Biochemist: The target is a response regulator from Methanoregulaceae: MALILIVEDNETIADSLSFFVKNFARYNTLVANSAEVAYDTLRKGVIPDLIILDIRLPGMDGIDFLSKIHRDTRLKKIKVIIHSSLPVDKVREDLEKRNIFIHHILEKPSSPGDLIATIQEALKENRKE

The starting binder is a nanobody: QVQLVESGGGLVQPGRSLRLSCAASGYISSNNAMAWYRQAPGKQRELVASIYLKDRTAYADSVKGRFTISRDNGKNTVYLQMNSLKPEDTAVYYCNVEFQDYWGQGTQVTVSS

Backbone model:
Amino acid sequence: MALILIVEDNETIADSLSFFVKNFARYNTLVANSAEVAYDTLRKGVIPDLIILDIRLPGMDGIDFLSKIHRDTRLKKIKVIIHSSLPVDKVREDLEKRNIFIHHILEKPSSPGDLIATIQEALKENRKE
Amino acid sequence: QVQLVESGGGLVQPGRSLRLSCAASGYISSNNAMAWYRQAPGKQRELVASIYLKDRTAYADSVKGRFTISRDNGKNTVYLQMNSLKPEDTAVYYCNVEFQDYWGQGTQVTVSS
């Protein structure tokens, strides 16, 4: 069963996402309420199949987090869904400035159906490993 | 932003039942996931029950078998039937559309002998 790391500083949104993914999509989840906690979790050897990442985070922001995992050979292959309050085009523009490409971007608030479909699509890509 | 109105709370004795209602205004969708939360004095708000689509439901372990979430078909109205109430169920109960962080006034449930 796949493991999904949810990186979201709003505890209510994080708990709602975790509850939904566990109970309706039937994946394992972990929650990190900051990018720093998420990165520390990864460095300690907890490697998820997928990260659902809020770009707008206090402290280390989501783009800084992505840059850090891209530089780490163990972590750069982890699939990422961006879950952002910014418009998709703005997110892609900001990522391009950092030479980062993320295929899956969901604008907040996402529909539950779109979230499930996007998770399933991203995890299909993991099976090629 | 959806305006949410909770109702049906009250003071009841342990072992009794209450039914809460949640009416959302300004937005109607059968595809939303709706949830009930509660916040007891001195504790963080916690998710209690969720309903997705017409009839897919999930519950926190503390309420499984006692609480039932339901939805008026295709309507903005969600219910929480609370049976076998215990003093630890005392809280303000809120409804919400999942993945959102905006809240109504809630409805107080007090379970006391």

Where do they meet?

Structural biologist: On a mostly helical surface. Numbering each chain sequentially, without an antibody scheme, the target offers a hydrophobic patch including Leu17, Phe19, Phe20, Phe24, Pro112 and Leu115, beside polar Asn10 and Ser16. All three binder CDRs and some framework residues contact the site. The structures and binding effects are predictions and may be mistaken.

Biochemist: Would changing the binder's Phe99 to Met tighten or loosen its grip?

Structural biologist: Loosen it greatly, by prediction. Phe99, in CDR3, nestles against target Ser16, Leu17, Phe20, Pro112 and Leu115, and its backbone hydrogen-bonds to Ser16. With Met, no reliable binding pose emerges. A flexible chain probably cannot replace the broad, rigid ring.

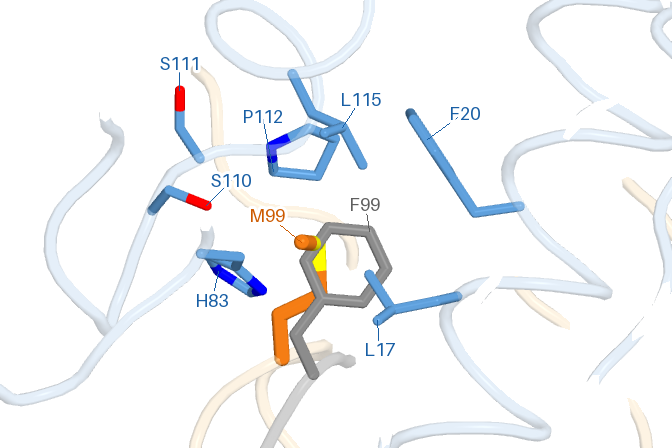
Phe99 to Met, with the old side chain gray, the new one orange and target residues, including Leu17, Phe20 and Leu115, blue. Each close-up shows one of several predicted models, with close polar atoms joined by dashes; the text goes by what most predictions agree on, which may be fewer bonds.

Biochemist: Will the target be held less tightly after Phe99 to Tyr?

Structural biologist: Yes, far less tightly, the prediction says. The ring survives, yet the binder's placement becomes uncertain. The added hydroxyl may be hard to accommodate among largely nonpolar neighbors.

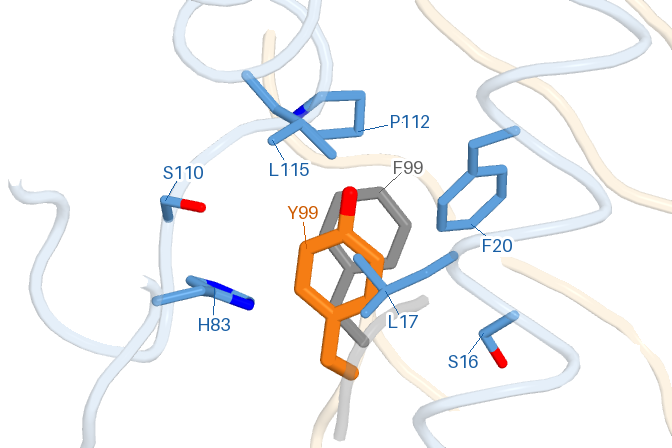
Phe99 to Tyr beside target Leu17, Phe20 and Leu115.

Biochemist: Can the Asn31 to Thr variant out-bind the parent, our best design so far?

Structural biologist: No, a tie is predicted. Either side chain at this CDR1 position only grazes target Pro112, so the parent stays.

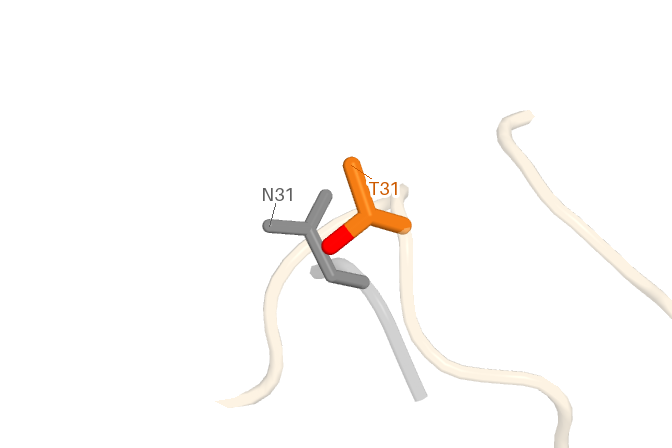
Asn31 to Thr, with no target residue close enough to draw.

Biochemist: Is it fair to say that Ala58 to Gly with Asp101 to Glu outperforms the parent?

Structural biologist: No, it is expected to underperform. In CDR2, Ala58 rests against target Phe19, Asn23 and Phe24, whereas Gly, lacking the methyl, merely brushes the two rings. In CDR3, the longer Glu101 still meets target Ile13 but loses the hydrogen bond to Asn10. Binder Arg56 and Phe99 also lose their hydrogen bonds to the target. Either change could be responsible.

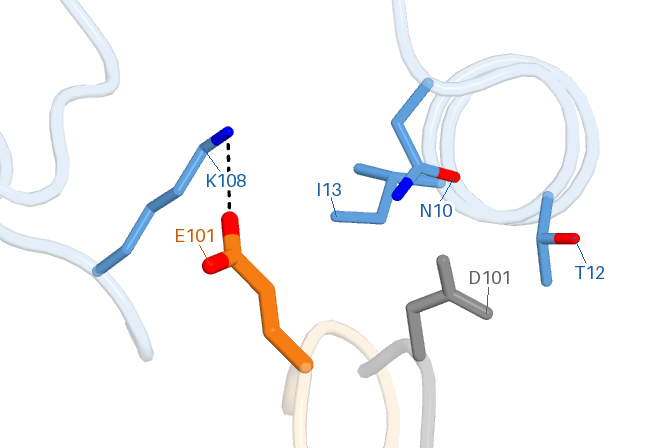
Asp101 to Glu near target Asn10 and Ile13.

Biochemist: Your verdict on Tyr52 to Trp with Phe99 to Ser: help, hindrance or neither?

Structural biologist: A large predicted hindrance. Tyr52, in CDR2, covers target Phe20, Phe24, Pro112 and Ile116, but the variant has no dependable pose. Trading Phe99 for a small polar residue could explain that, leaving the bulkier Trp's effect unknown.

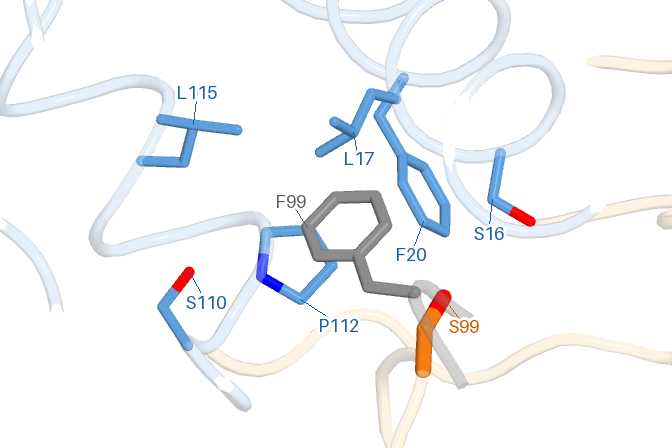
Phe99 to Ser among target Ser16, Leu17 and Phe20.

Biochemist: True or false: Arg56 to Thr with Phe99 to Val weakens binding.

Structural biologist: True, modelled binding is much weaker. Arg56, in CDR2, lies against target Phe24 and hydrogen-bonds to its backbone. Both replacements are short and branched, and may not reach the old partners, though the pose is too uncertain to tell.

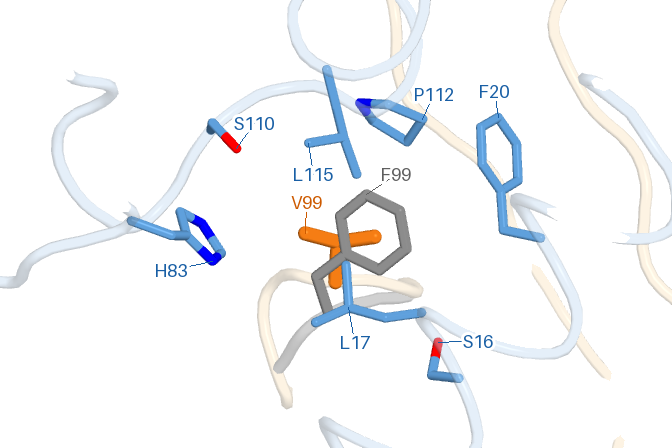
Phe99 to Val facing target Leu17, Phe20 and Leu115.

Biochemist: Would Gln100 to Phe tighten or loosen the grip?

Structural biologist: Loosen it, in the prediction. Both residues at this CDR3 position contact target Pro109, so the ring finds no new partner. Meanwhile binder Phe99 loses its backbone hydrogen bond to target Ser16, suggesting that the loop shifts.

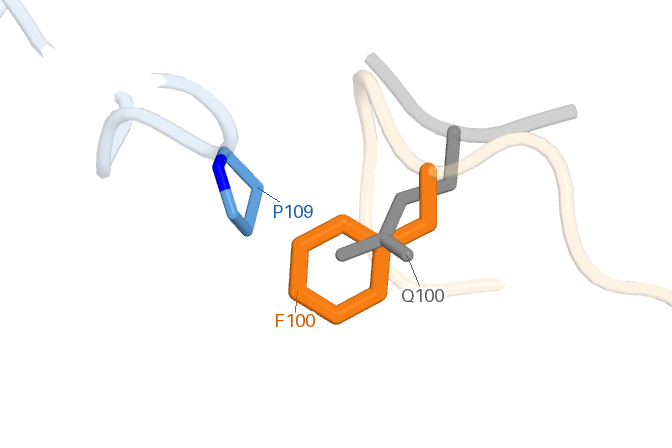
Gln100 to Phe beside target Pro109.

Biochemist: Will binding be less tight after Tyr52 to Arg with Asp101 to Tyr?

Structural biologist: Yes, a steep drop is predicted, and no convincing pose remains. Arg would bring charge to the hydrophobic patch, while Tyr replaces the small acid that bonds to target Asn10. This round cannot separate their effects.

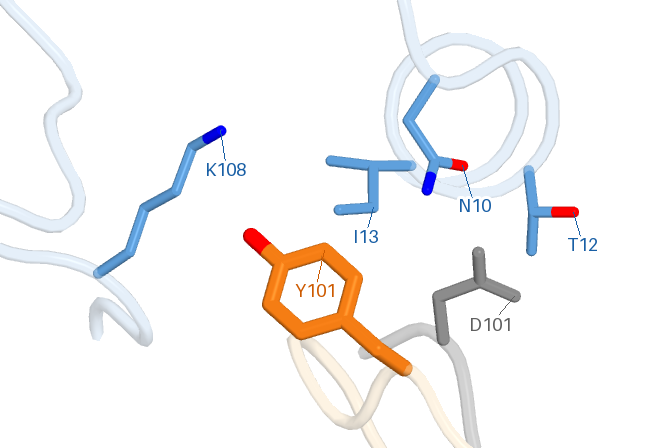
Asp101 to Tyr, laid onto the parent's pose, near target Asn10 and Ile13.

Biochemist: Can Asn31 to Asp with Tyr59 to Asp out-bind the parent?

Structural biologist: Yes, it is predicted to, and both changes carry forward. Where Asn31 only skims target Pro112, Asp31 hydrogen-bonds to the backbone of target Gly113. That lies near a helix's start, where a negative charge is often welcome. Binder position 59, in CDR2, hardly meets target Phe19 either way. The new bond is a plausible explanation, but neither change is tested alone.

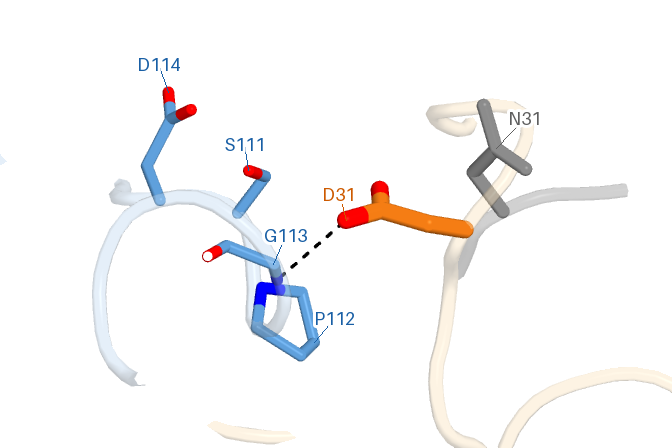
Asn31 to Asp beside target Pro112 and Gly113.

Biochemist: Does Asp31 to Leu with Tyr52 to Glu outperform this new parent?

Structural biologist: No, its computed binding falls far short, with no trustworthy pose. Leu's side chain cannot hydrogen-bond to target Gly113, and Glu probably pays dearly for putting charge against target Phe20 and Phe24.

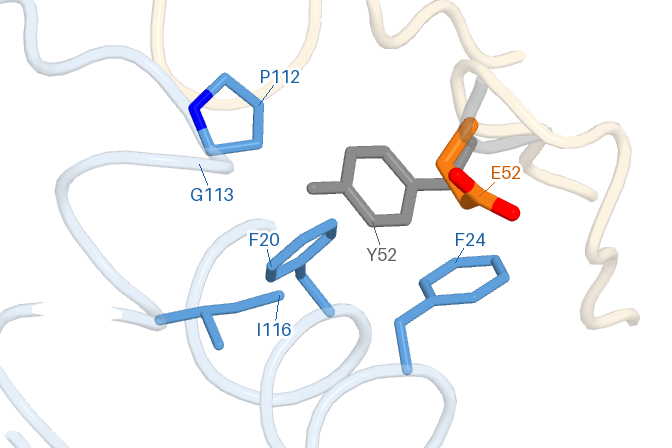
Tyr52 to Glu, laid onto the parent's pose, near target Phe20, Phe24 and Ile116.

Biochemist: Is Glu98 to Met a help, a hindrance or neither?

Structural biologist: A predicted help, and it joins the parent. In CDR3, Glu98 hydrogen-bonds to target Ser16, whereas Met lies against both Ser16 and Phe20. A nonpolar chain seems to suit this aromatic neighborhood better than a charge. The gain comes even though binder Asp31 loses its bond to target Gly113.

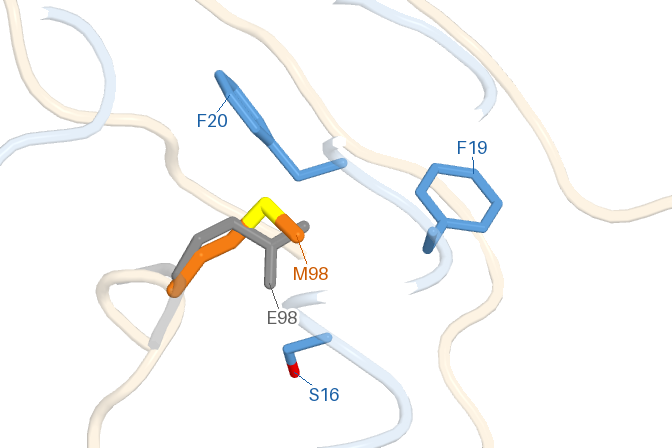
Glu98 to Met beside target Ser16, Phe19 and Phe20.

Biochemist: True or false: Ala33 to Val with Phe99 to Tyr makes a weaker binder.

Structural biologist: True, it is expected to be far weaker. In CDR1, Val33 keeps alanine's contacts with target Phe20 and Pro112. Tyr99 retains target Leu17 but leaves Ser16, Phe20, Pro112 and Leu115 for His83, Pro109 and a hydrogen bond to Ser110. The hydroxyl may draw the ring out of its seat, which fits the earlier Tyr result, although Val could contribute.

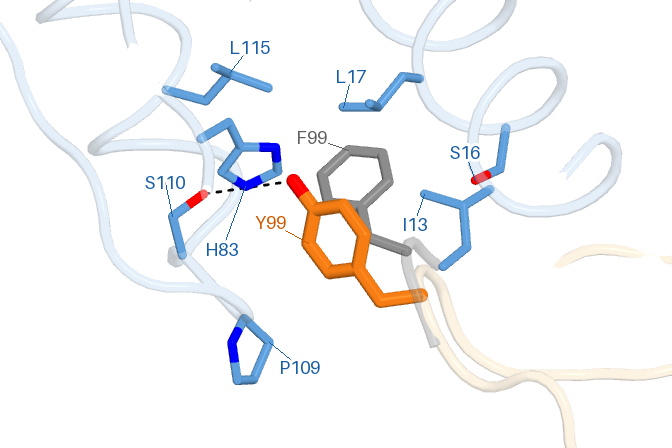
Phe99 to Tyr among target Leu17, His83, Pro109 and Ser110.

Biochemist: Would Arg56 to Lys tighten or loosen the grip?

Structural biologist: Neither, going by the prediction. Both long, positive side chains lean on target Phe24, apparently serving equally well. The parent keeps Arg.

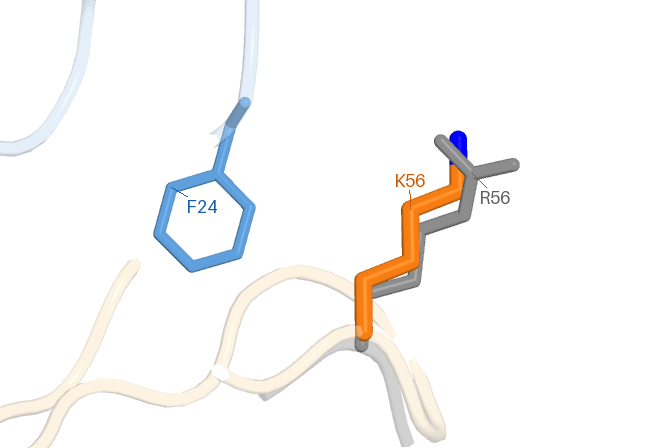
Arg56 to Lys beside target Phe24.

Biochemist: Will the target be bound less tightly after Ser30 to Asp with Tyr52 to Ile?

Structural biologist: No, more tightly, as modelled, and both changes are kept. In CDR1, Ser30 has no steady partner, while Asp30 grazes target Pro112. Ile52 preserves hydrophobic contact with target Phe20, Phe24 and Pro112 but gives up Ile116. Binder Phe99 exchanges target Pro112 for His83, and binder Ala33 and Met98 lose target Phe20. The interface may settle differently, but these contacts do not clearly explain the gain or single out either change.

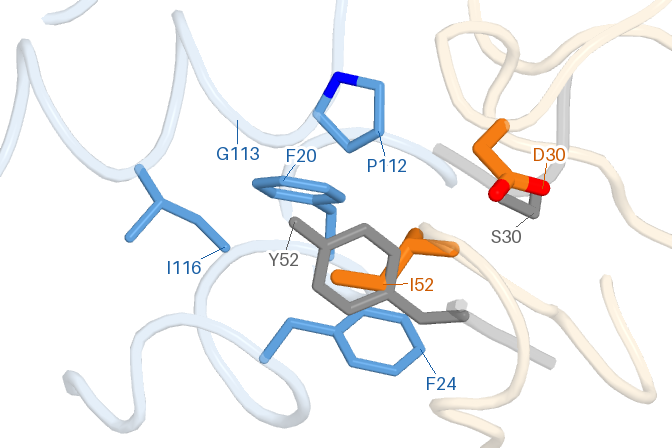
Tyr52 to Ile and Ser30 to Asp, with target Phe20, Phe24 and Pro112.

Biochemist: Can Asp30 to Gly with Asp59 to Tyr out-bind that parent?

Structural biologist: No, its predicted binding falls short. Gly30 loses the light touch on target Pro112, and the restored Tyr59, like Asp, scarcely reaches target Phe19. Such marginal contacts explain little; losing two negative charges or making CDR1 more flexible might matter.

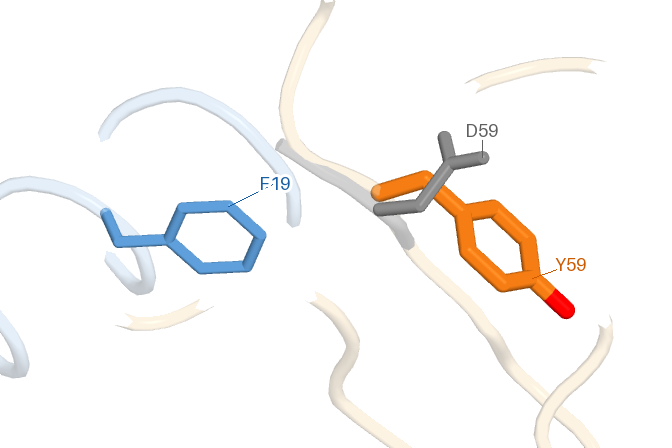
Asp59 to Tyr near target Phe19.

Biochemist: Which design comes out best?

Structural biologist: The one carrying Ser30 to Asp, Asn31 to Asp, Tyr52 to Ile, Tyr59 to Asp and Glu98 to Met: QVQLVESGGGLVQPGRSLRLSCAASGYISDDNAMAWYRQAPGKQRELVASIILKDRTADADSVKGRFTISRDNGKNTVYLQMNSLKPEDTAVYYCNVMFQDYWGQGTQVTVSS

It is predicted to bind far better than the start, with a confidently modelled interface.

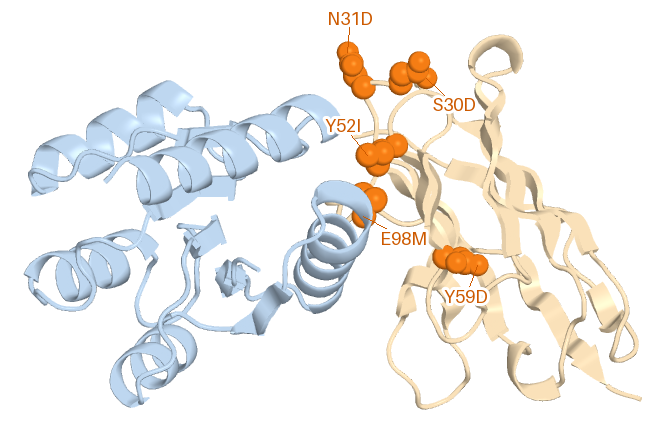
The final complex, with the target pale blue, the binder pale orange and side chains that differ from the start as orange spheres.

Biochemist: So what does this target want from a binder?

Structural biologist: The predictions favor a hydrophobic center: Phe99 against target Leu17, Phe20 and Leu115, a nonpolar residue such as Ile52 against target Phe20 and Phe24, and Met rather than Glu at 98. Binder Leu47 and the small Ser50 and Ala58 cover target Phe19, while Arg or Lys at 56 lies along target Phe24.

Around that center, binder Asp101, Tyr37 and Gln44 hydrogen-bond to target Asn10, Ser16 and Glu11, respectively. Aspartates at binder positions 30, 31 and 59 accompany gains, though none is tested alone.

Above all, the predictions discourage replacing Phe99, even with Tyr. They also disfavor Phe at 100 and, on the evidence of paired changes only, charge at 52, Gly at 58 and larger residues at 101.